# A nanobody against an adenylate/guanylate cyclase domain

The target is an adenylate/guanylate cyclase domain-containing protein, from a family known for making cyclic nucleotides.

Target sequence: MSAGTEQRKLAAIMFTDMVGYSALAQRNEALAIELLEEHRRLLRSIFPHHNGHEIETAGDAFLVELASALEATRCAVEIQRGLSARNQAQPPERPIQLRIGIHVGDVVHKDGKVMGDAVNIAARIEPLAEPGGICISNAVFEQVRNKVELPLVRLGEPELKNIDAPVVAIAARSRSQSNAGRWLLRPACLCWWWLTFSCF

The binder is a nanobody, numbered sequentially along its chain rather than by an antibody scheme.

Starting sequence: QVQLVESGGGLVRPGGSLRLSCAASGSISSFGAIGWYRQAPGKQRELVARIFFFGYARYADSVKGRFTISRDNAKNAVYLQMNSLKPEDTAVYYCNAQERGPGLGNYWGQGTQVTVSS

This is the structural model for those sequences.
Amino acid sequence: MSAGTEQRKLAAIMFTDMVGYSALAQRNEALAIELLEEHRRLLRSIFPHHNGHEIETAGDAFLVELASALEATRCAVEIQRGLSARNQAQPPERPIQLRIGIHVGDVVHKDGKVMGDAVNIAARIEPLAEPGGICISNAVFEQVRNKVELPLVRLGEPELKNIDAPVVAIAARSRSQSNAGRWLLRPACLCWWWLTFSCF
Amino acid sequence: QVQLVESGGGLVRPGGSLRLSCAASGSISSFGAIGWYRQAPGKQRELVARIFFFGYARYADSVKGRFTISRDNAKNAVYLQMNSLKPEDTAVYYCNAQERGPGLGNYWGQGTQVTVSS
């Protein structure tokens, strides 16, 4: 009957979504398509740097599979830095901003489709990121907390089904523009230090 | 060319329900995302609900818990079940489909009017 039964594996899932695309597409379709294509070119140039596999693209959204939480986080950082640099070189009326969500967990591959809690979790935490930001689950945080140079800030809030409390990584792009060097790569996550010491 | 046709709009009292349907001329399983937008007079078109090919549904905050989007590949249709309707839900509702993969296709239906009033 089915030659391709379900294939389960552990993966890092990155979900990206372009801020304001649908409204722009309604107002100015030509500009929306132009910005959509530009962001796709940028992201697709970055995915191979991290061995990212583009599972699917749906308009302004990407679903990407990466082998580890660390590679997914580094991929997201490179994307946000690339877009920040691009936006600095553009008129302020033409920004490209993404929100990015990352989770690591089980995925199911069936008949060319990717399903499972990890995909749903990444997609559900993505809106928690600010424009130009990255939100990672606690599962991702536990794997990257001492391996990435960006500050991580715990949101400490949302009740998402089947998710541990999410942790936000904040790219320091806008403050490095306004005050040279002082706010870039702010030291230290204060996130989870209380829980880390409490749980051991 | 992909054509999208909405149906199921109408006049309903506050608290009532309606079910919108969107039929596509091509297979709905070939789209990366398909969903519903709405536009009230004098306002910009806004997202209501969108379902991605992998089954994840996203909703506007104003409709969460009241509206449900679903996809039926066998009937080649996407539905919007609208419960607990409020006067603020009055708008023209448009079906929208976005191509999967490298394509840039972004298709709109003609719209169906939903009016919620006493």
């Amino acid at each position: 009957m089915s030659a391709g039964t379900e294939q389960r594996k552990l993966a890092a899932i990155m979900f990206t979504d372009m801020v304001g695309y649908s409204a722009l597409a309604q107002r100015n379709e030509a500009l929306a398509i132009e910005l959509l294509e530009e962001h796709r070119r940028l992201l697709r140039s970055i995915f191979p740097h991290h061995n990212g596999h583009e599972i699917e693209t749906a308009g302004d959204a990407f679903l990407v599979e990466l082998a580890s939480a660390l590679e997914a986080t580094r991929c997201a950082v490179e994307i946000q830095r690339g877009l920040s640099a691009r936006n600095q070189a553009q008129p302020p009326e033409r920004p490209i901003q993404l929100r990015i969500g990352i989770h690591v967990g089980d995925v199911v591959h069936k008949d060319g489709k990717v399903m499972g809690d990890a995909v749903n979790i990444a997609a559900r935490i993505e809106p928690l990121a600010e424009p130009g930001g990255i939100c990672i689950s606690n599962a991702v945080f536990e794997q990257v907390r001492n391996k990435v140079e960006l500050p991580l800030v715990r949101l400490g809030e949302p009740e998402l089904k089947n998710i541990d409390a999410p942790v936000v990584a904040i790219a320091a792009r806008s403050r490095s523009q306004s005050n040279a060097g002082r706010w870039l790569l702010r030291p230290a996550c204060l996130c989870w230090w209380w829980l880390t010491f409490s749980c051991f | 060319q992909v054509q999208l046709v909405e149906s199921g709009g109408g006049l309903v009292r506050p608290g009532g329900s309606l079910r919108l349907s969107c039929a596509a001329s091509g297979s709905i399983s070939s789209f990366g995302a398909i969903g519903w937008y709405r536009q009230a007079p004098g306002k910009q078109r806004e997202l209501v609900a969108r379902i991605f090919f992998f089954g994840y549904a996203r909703y506007a905050d104003s409709v969460k818990g009241r509206f449900t989007i679903s996809r039926d590949n066998a009937k080649n249709a996407v539905y919007l079940q609208m419960n607990s309707l409020k006067p603020e839900d009055t708008a023209v509702y448009y079906c929208n489909a976005q191509e999967r993969g490298p394509g840039l296709g972004n298709y709109w239906g003609q719209g169906t009017q939903v009016t919620v009033s006493s």

The site on the target spans strands carrying F15, D17 and E56, a loop at G59 and D60, and helices carrying S22, R40 and A123. All structures and binding effects here are computed, and none is measured. Each step makes one mutation in the parent, the best design so far.

## CDR1 and CDR2 near the target's strands

What does F52->Y do, where the binder's CDR2 phenylalanine rests against target F15?

Prediction: Binding is essentially unchanged, and the parent stays. Tyrosine keeps the F15 contact, while binder R58 loses a hydrogen bond to the backbone of target A123. The added hydroxyl appears to offer nothing useful.

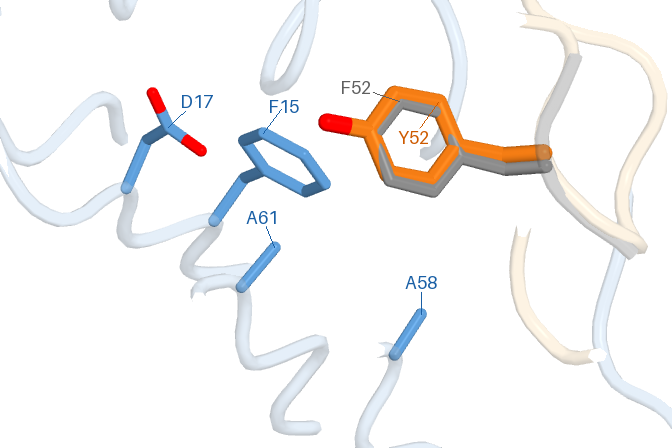
F52->Y near target F15, D17, A58 and A61, with the old side chain gray, the new one orange and target residues blue. Each close-up shows one of several predicted models, with close polar atoms joined by dashes; some don't hold up in repeat predictions, and the text doesn't count them.

What about A33->N in CDR1, where alanine only grazes target A58?

Prediction: The mutant is predicted to bind more tightly and becomes the parent. N33 hydrogen-bonds to the backbone of A58, and binder F53 now also leans on that residue. The longer, polar side chain probably reaches a partner that alanine cannot.

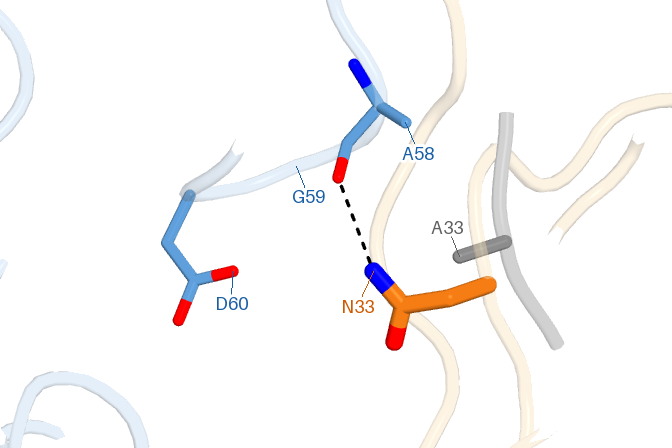
A33->N beside target A58, G59 and D60.

How does F52->V fare, replacing the ring against target F15 with a small branched side chain?

Prediction: It is predicted to strengthen binding and is carried forward. V52 still touches F15. Binder F53 gains contacts with target F15, T57 and A61, while binder F54 leaves F15, V119 and A123. Less bulk at position 52 may let F53 settle against the strands.

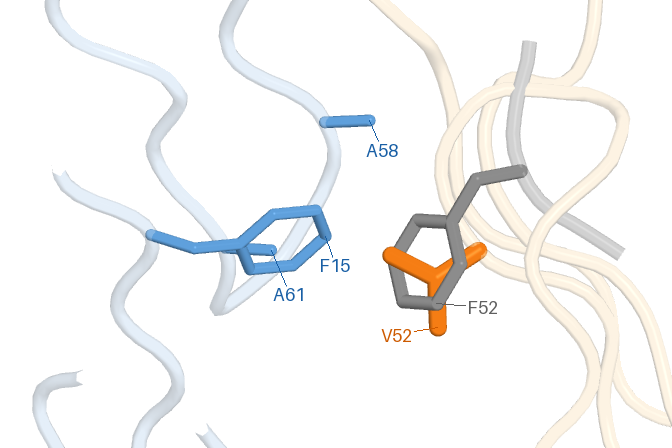
F52->V beside target F15, A58 and A61.

## CDR3 between the target's helices and loop

What follows from Q98->E, where glutamine hydrogen-bonds to target S22 and lies against G59?

Prediction: This design is predicted to bind much more weakly and is dropped. No reliable bound arrangement emerges, so its contacts cannot be read. One possible cause is the negative charge introduced near target D60.

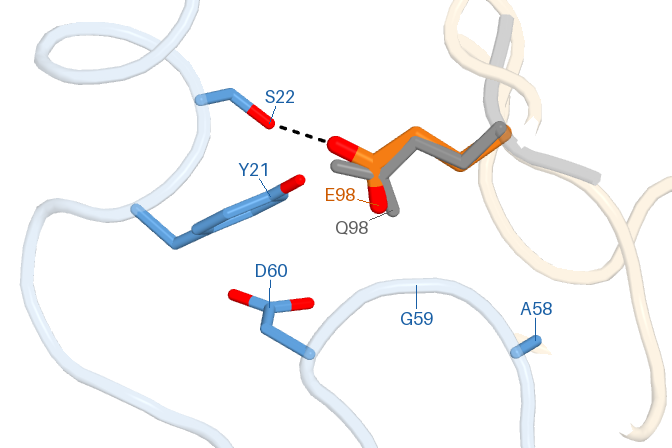
Q98->E with target Y21, S22, G59 and D60.

What happens with P102->D, where the proline's backbone hydrogen-bonds to target R40?

Prediction: The mutation is predicted to strengthen binding greatly, giving a new parent. D102 keeps that bond and adds a salt bridge to target R44, and binder L104 gains contact with target I33. The charge pairing likely outweighs both the nearness of acidic target E54 and a lost backbone bond between binder E99 and target G59.

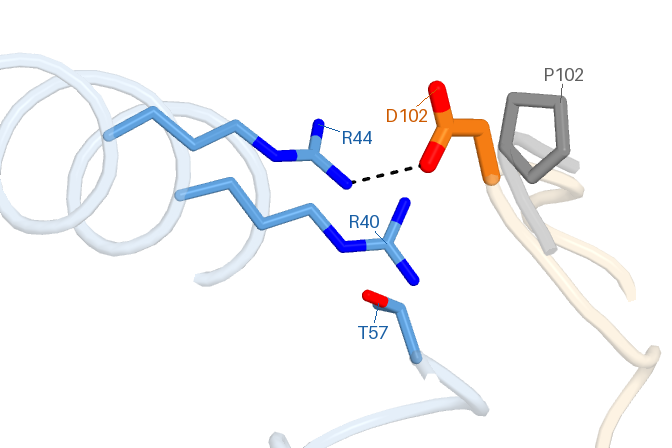
P102->D near target R40, R44 and T57.

With D102 in place, what does Q98->E do to the glutamine's contacts with target S22 and G59?

Prediction: It is predicted to weaken binding, so Q98 stays. Glutamate keeps both contacts but sits close to target D60. Repulsion between the two acids would fit the loss in both parents.

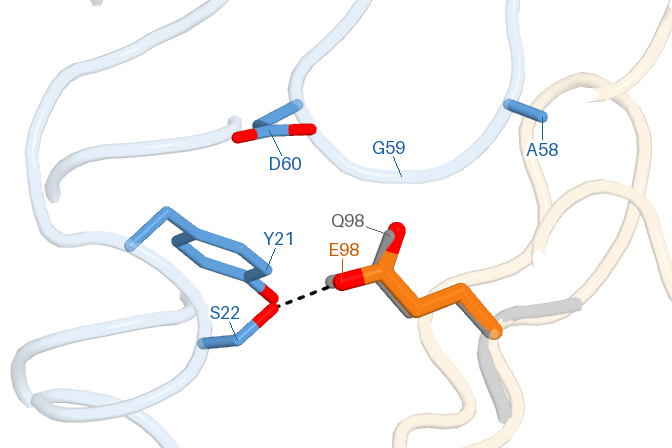
Q98->E in the D102 parent, with target S22, G59 and D60.

What comes of G101->A, where glycine makes backbone hydrogen bonds to target R40 and T57?

Prediction: The mutant is predicted to bind more weakly and is set aside. The T57 bond survives and binder E99 regains its bond to target G59, but this position's bond to R40 disappears. Glycine may allow a backbone shape that reaches both partners.

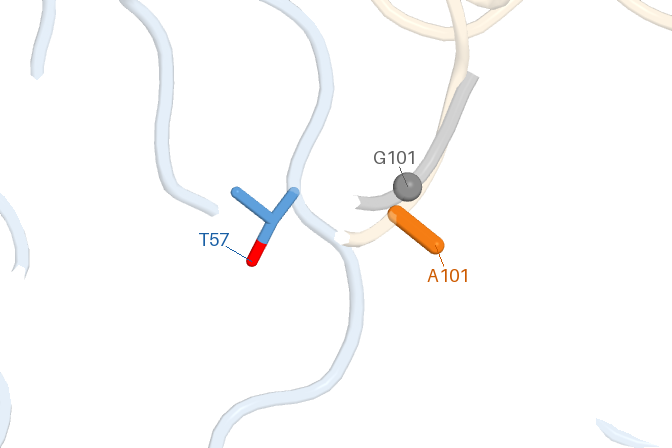
G101->A next to target T57.

## Side-chain packing in CDR2 and CDR3

What is the effect of F53->I, where the CDR2 ring touches target F15 and the strand residues E56 to A58 and A61 to L63?

Prediction: Isoleucine is predicted to weaken binding sharply and is not kept. It reaches only F15 and A58. Binder F54 picks up target E56, but binder Y56 loses target F15 and N120. A short, branched side chain apparently cannot cover the surface that the flat ring does.

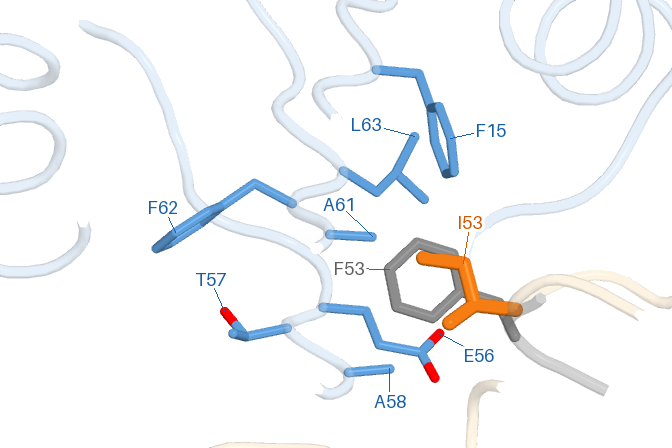
F53->I among target F15, E56, T57, A58, A61, F62 and L63.

How about L104->P in CDR3, where leucine lies against target I33 and E37?

Prediction: The design is predicted to bind far more weakly, and leucine remains. Proline holds I33 but loses E37, and binder Y56 comes away from target F15. Its shorter reach and rigid backbone may both disturb the fit.

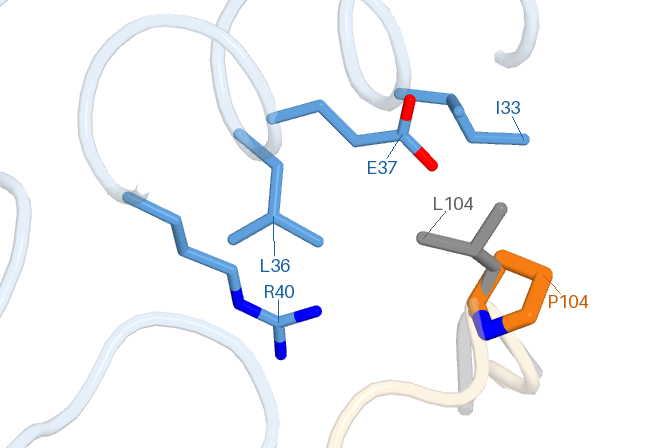
L104->P beside target I33, L36, E37 and R40.

What does F53->L do to the ring's footprint on target F15 and the strands from E56 to L63?

Prediction: This mutation is predicted to weaken binding severely and is discarded. The model gives no dependable placement of the binder. Together with the isoleucine result, this suggests that being hydrophobic is not enough here.

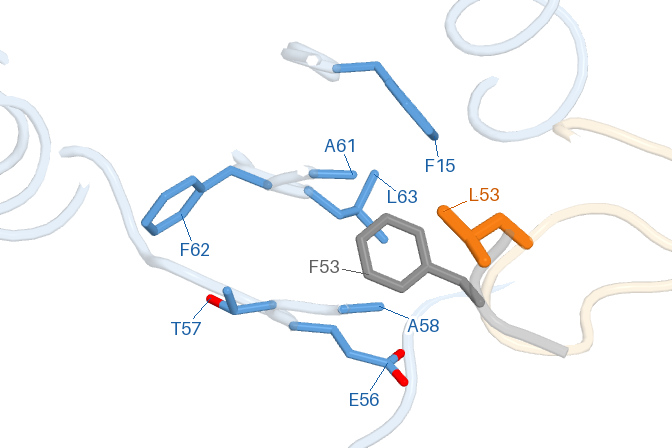
F53->L with target F15, E56, A58, A61 and L63.

What happens with Y56->W, where the binder's CDR2 tyrosine contacts target F15, V119, N120 and A123?

Prediction: The mutant is predicted to bind more weakly, so the parent stands. Tryptophan hydrogen-bonds to N120 and lies against N120, A123 and R124, but gives up F15 and V119. Those nonpolar contacts seem worth more than their replacements.

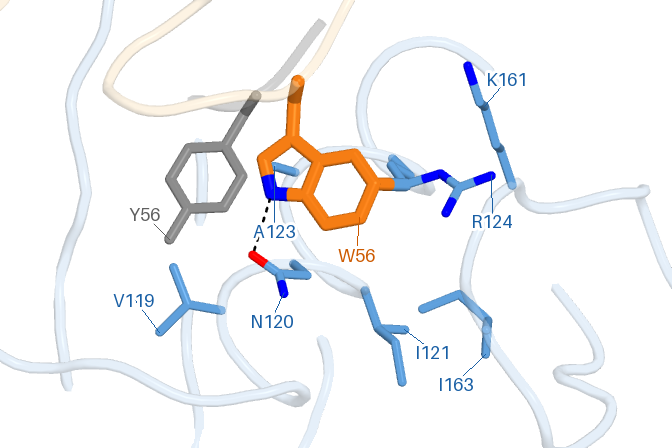
Y56->W near target V119, N120, A123 and R124.

What does N106->M bring in CDR3, where asparagine just brushes target Y21, S22 and A25?

Prediction: Binding is expected to stay about the same, and the mutation is not adopted. Methionine packs against the same residues more fully. The contacts do not explain why this brings no gain.

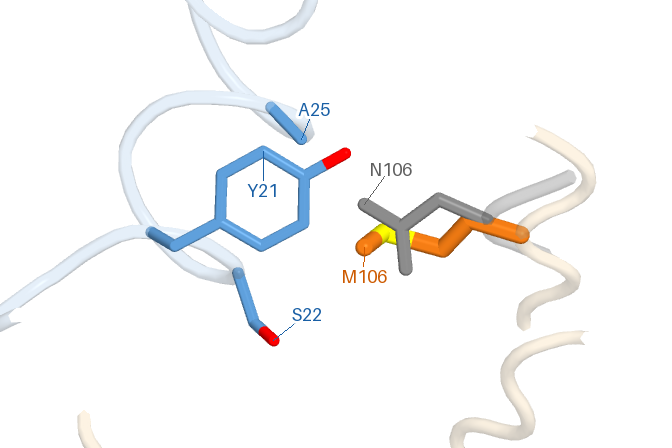
N106->M facing target Y21, S22 and A25.

## CDR2 across the target's strands and helix

What results from R50->Y, where the binder's arginine forms salt bridges with target D17 and D60?

Prediction: The design is predicted to bind much more weakly, and R50 is retained. Tyrosine makes only a glancing contact with D17. Binder R45 and F54 gain contacts, while binder F53 and Y56 lose some. Leaving the two aspartates without this positive partner is probably the main cost.

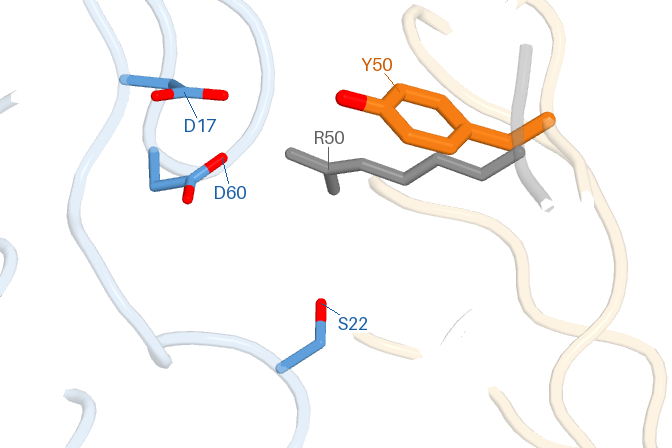
R50->Y near target D17, S22 and D60.

How does F53->Y fare, adding a hydroxyl to the ring that spans target F15 and the strands from E56 to L63?

Prediction: It is predicted to weaken binding greatly and is rejected. Y53 touches only target E56, and binder Y56 loses target F15, although binder G103 gains a backbone bond to target R40. The hydroxyl may not fit where the ring sits, suggesting that this spot demands a particular shape as well as a nonpolar surface.

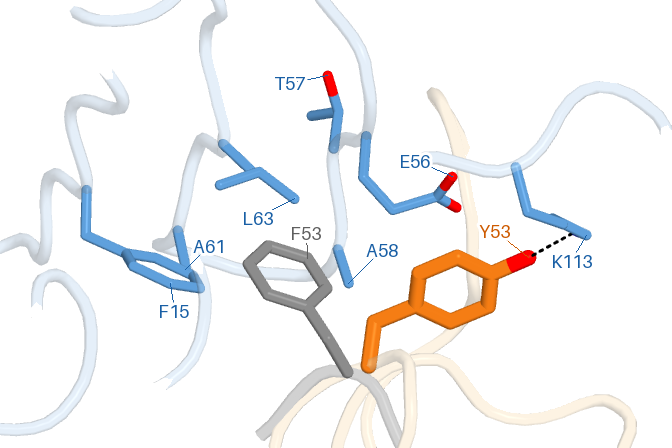
F53->Y with target F15, E56, T57, A58, A61 and L63.

What follows from Y56->E, replacing the binder's ring against target F15, V119, N120 and A123 with an acid?

Prediction: This mutant is predicted to bind far more weakly and is not carried forward. The glutamate touches N120 and forms a salt bridge with target R124, but loses F15, V119 and A123. Binder L104 also leaves target I33. As with tryptophan, a new polar bond does not appear to repay the lost packing.

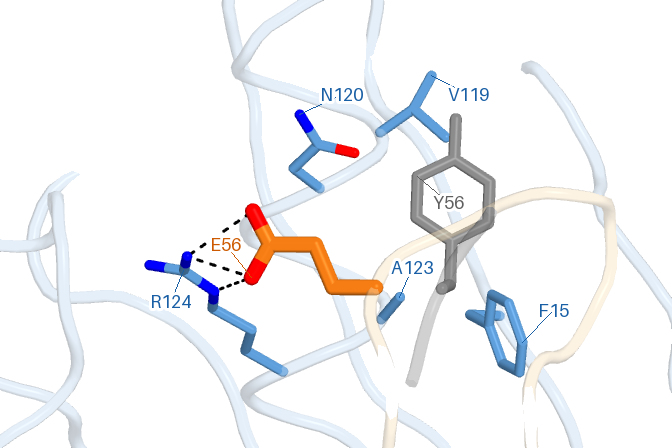
Y56->E beside target F15, V119, N120, A123 and R124.

## The whole interface

The best design carries A33->N, F52->V and P102->D. It is predicted to bind much more tightly than the starting nanobody, with moderate confidence in the modelled interface.

Final sequence: QVQLVESGGGLVRPGGSLRLSCAASGSISSFGNIGWYRQAPGKQRELVARIVFFGYARYADSVKGRFTISRDNAKNAVYLQMNSLKPEDTAVYYCNAQERGDGLGNYWGQGTQVTVSS

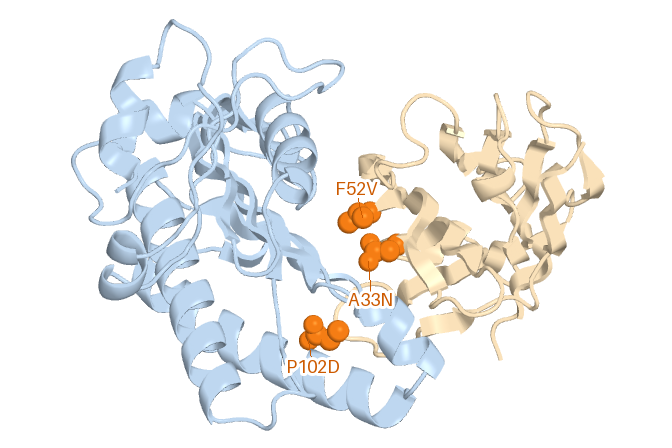
The final complex, with the target pale blue, the binder pale orange and the side chains that differ from the start as orange spheres.

For this target, the predictions favor a nonpolar CDR2 patch around target F15. Binder position 53 needs phenylalanine rather than isoleucine, leucine or tyrosine, and position 52 does better with a small valine than with a ring. At position 56, tyrosine reaches target F15 and V119, which tryptophan and glutamate miss.

Around that patch, the predictions favor matched polar partners: binder R50 against target D17 and D60, binder D102 against target R44, and binder N33 against the backbone of target A58. In CDR3, they favor a neutral glutamine at 98, glycine at 101 and leucine at 104. The things to avoid are an acid near target D60, the loss of the positive charge at binder position 50, proline at 104, and trading nonpolar packing for a single new polar bond.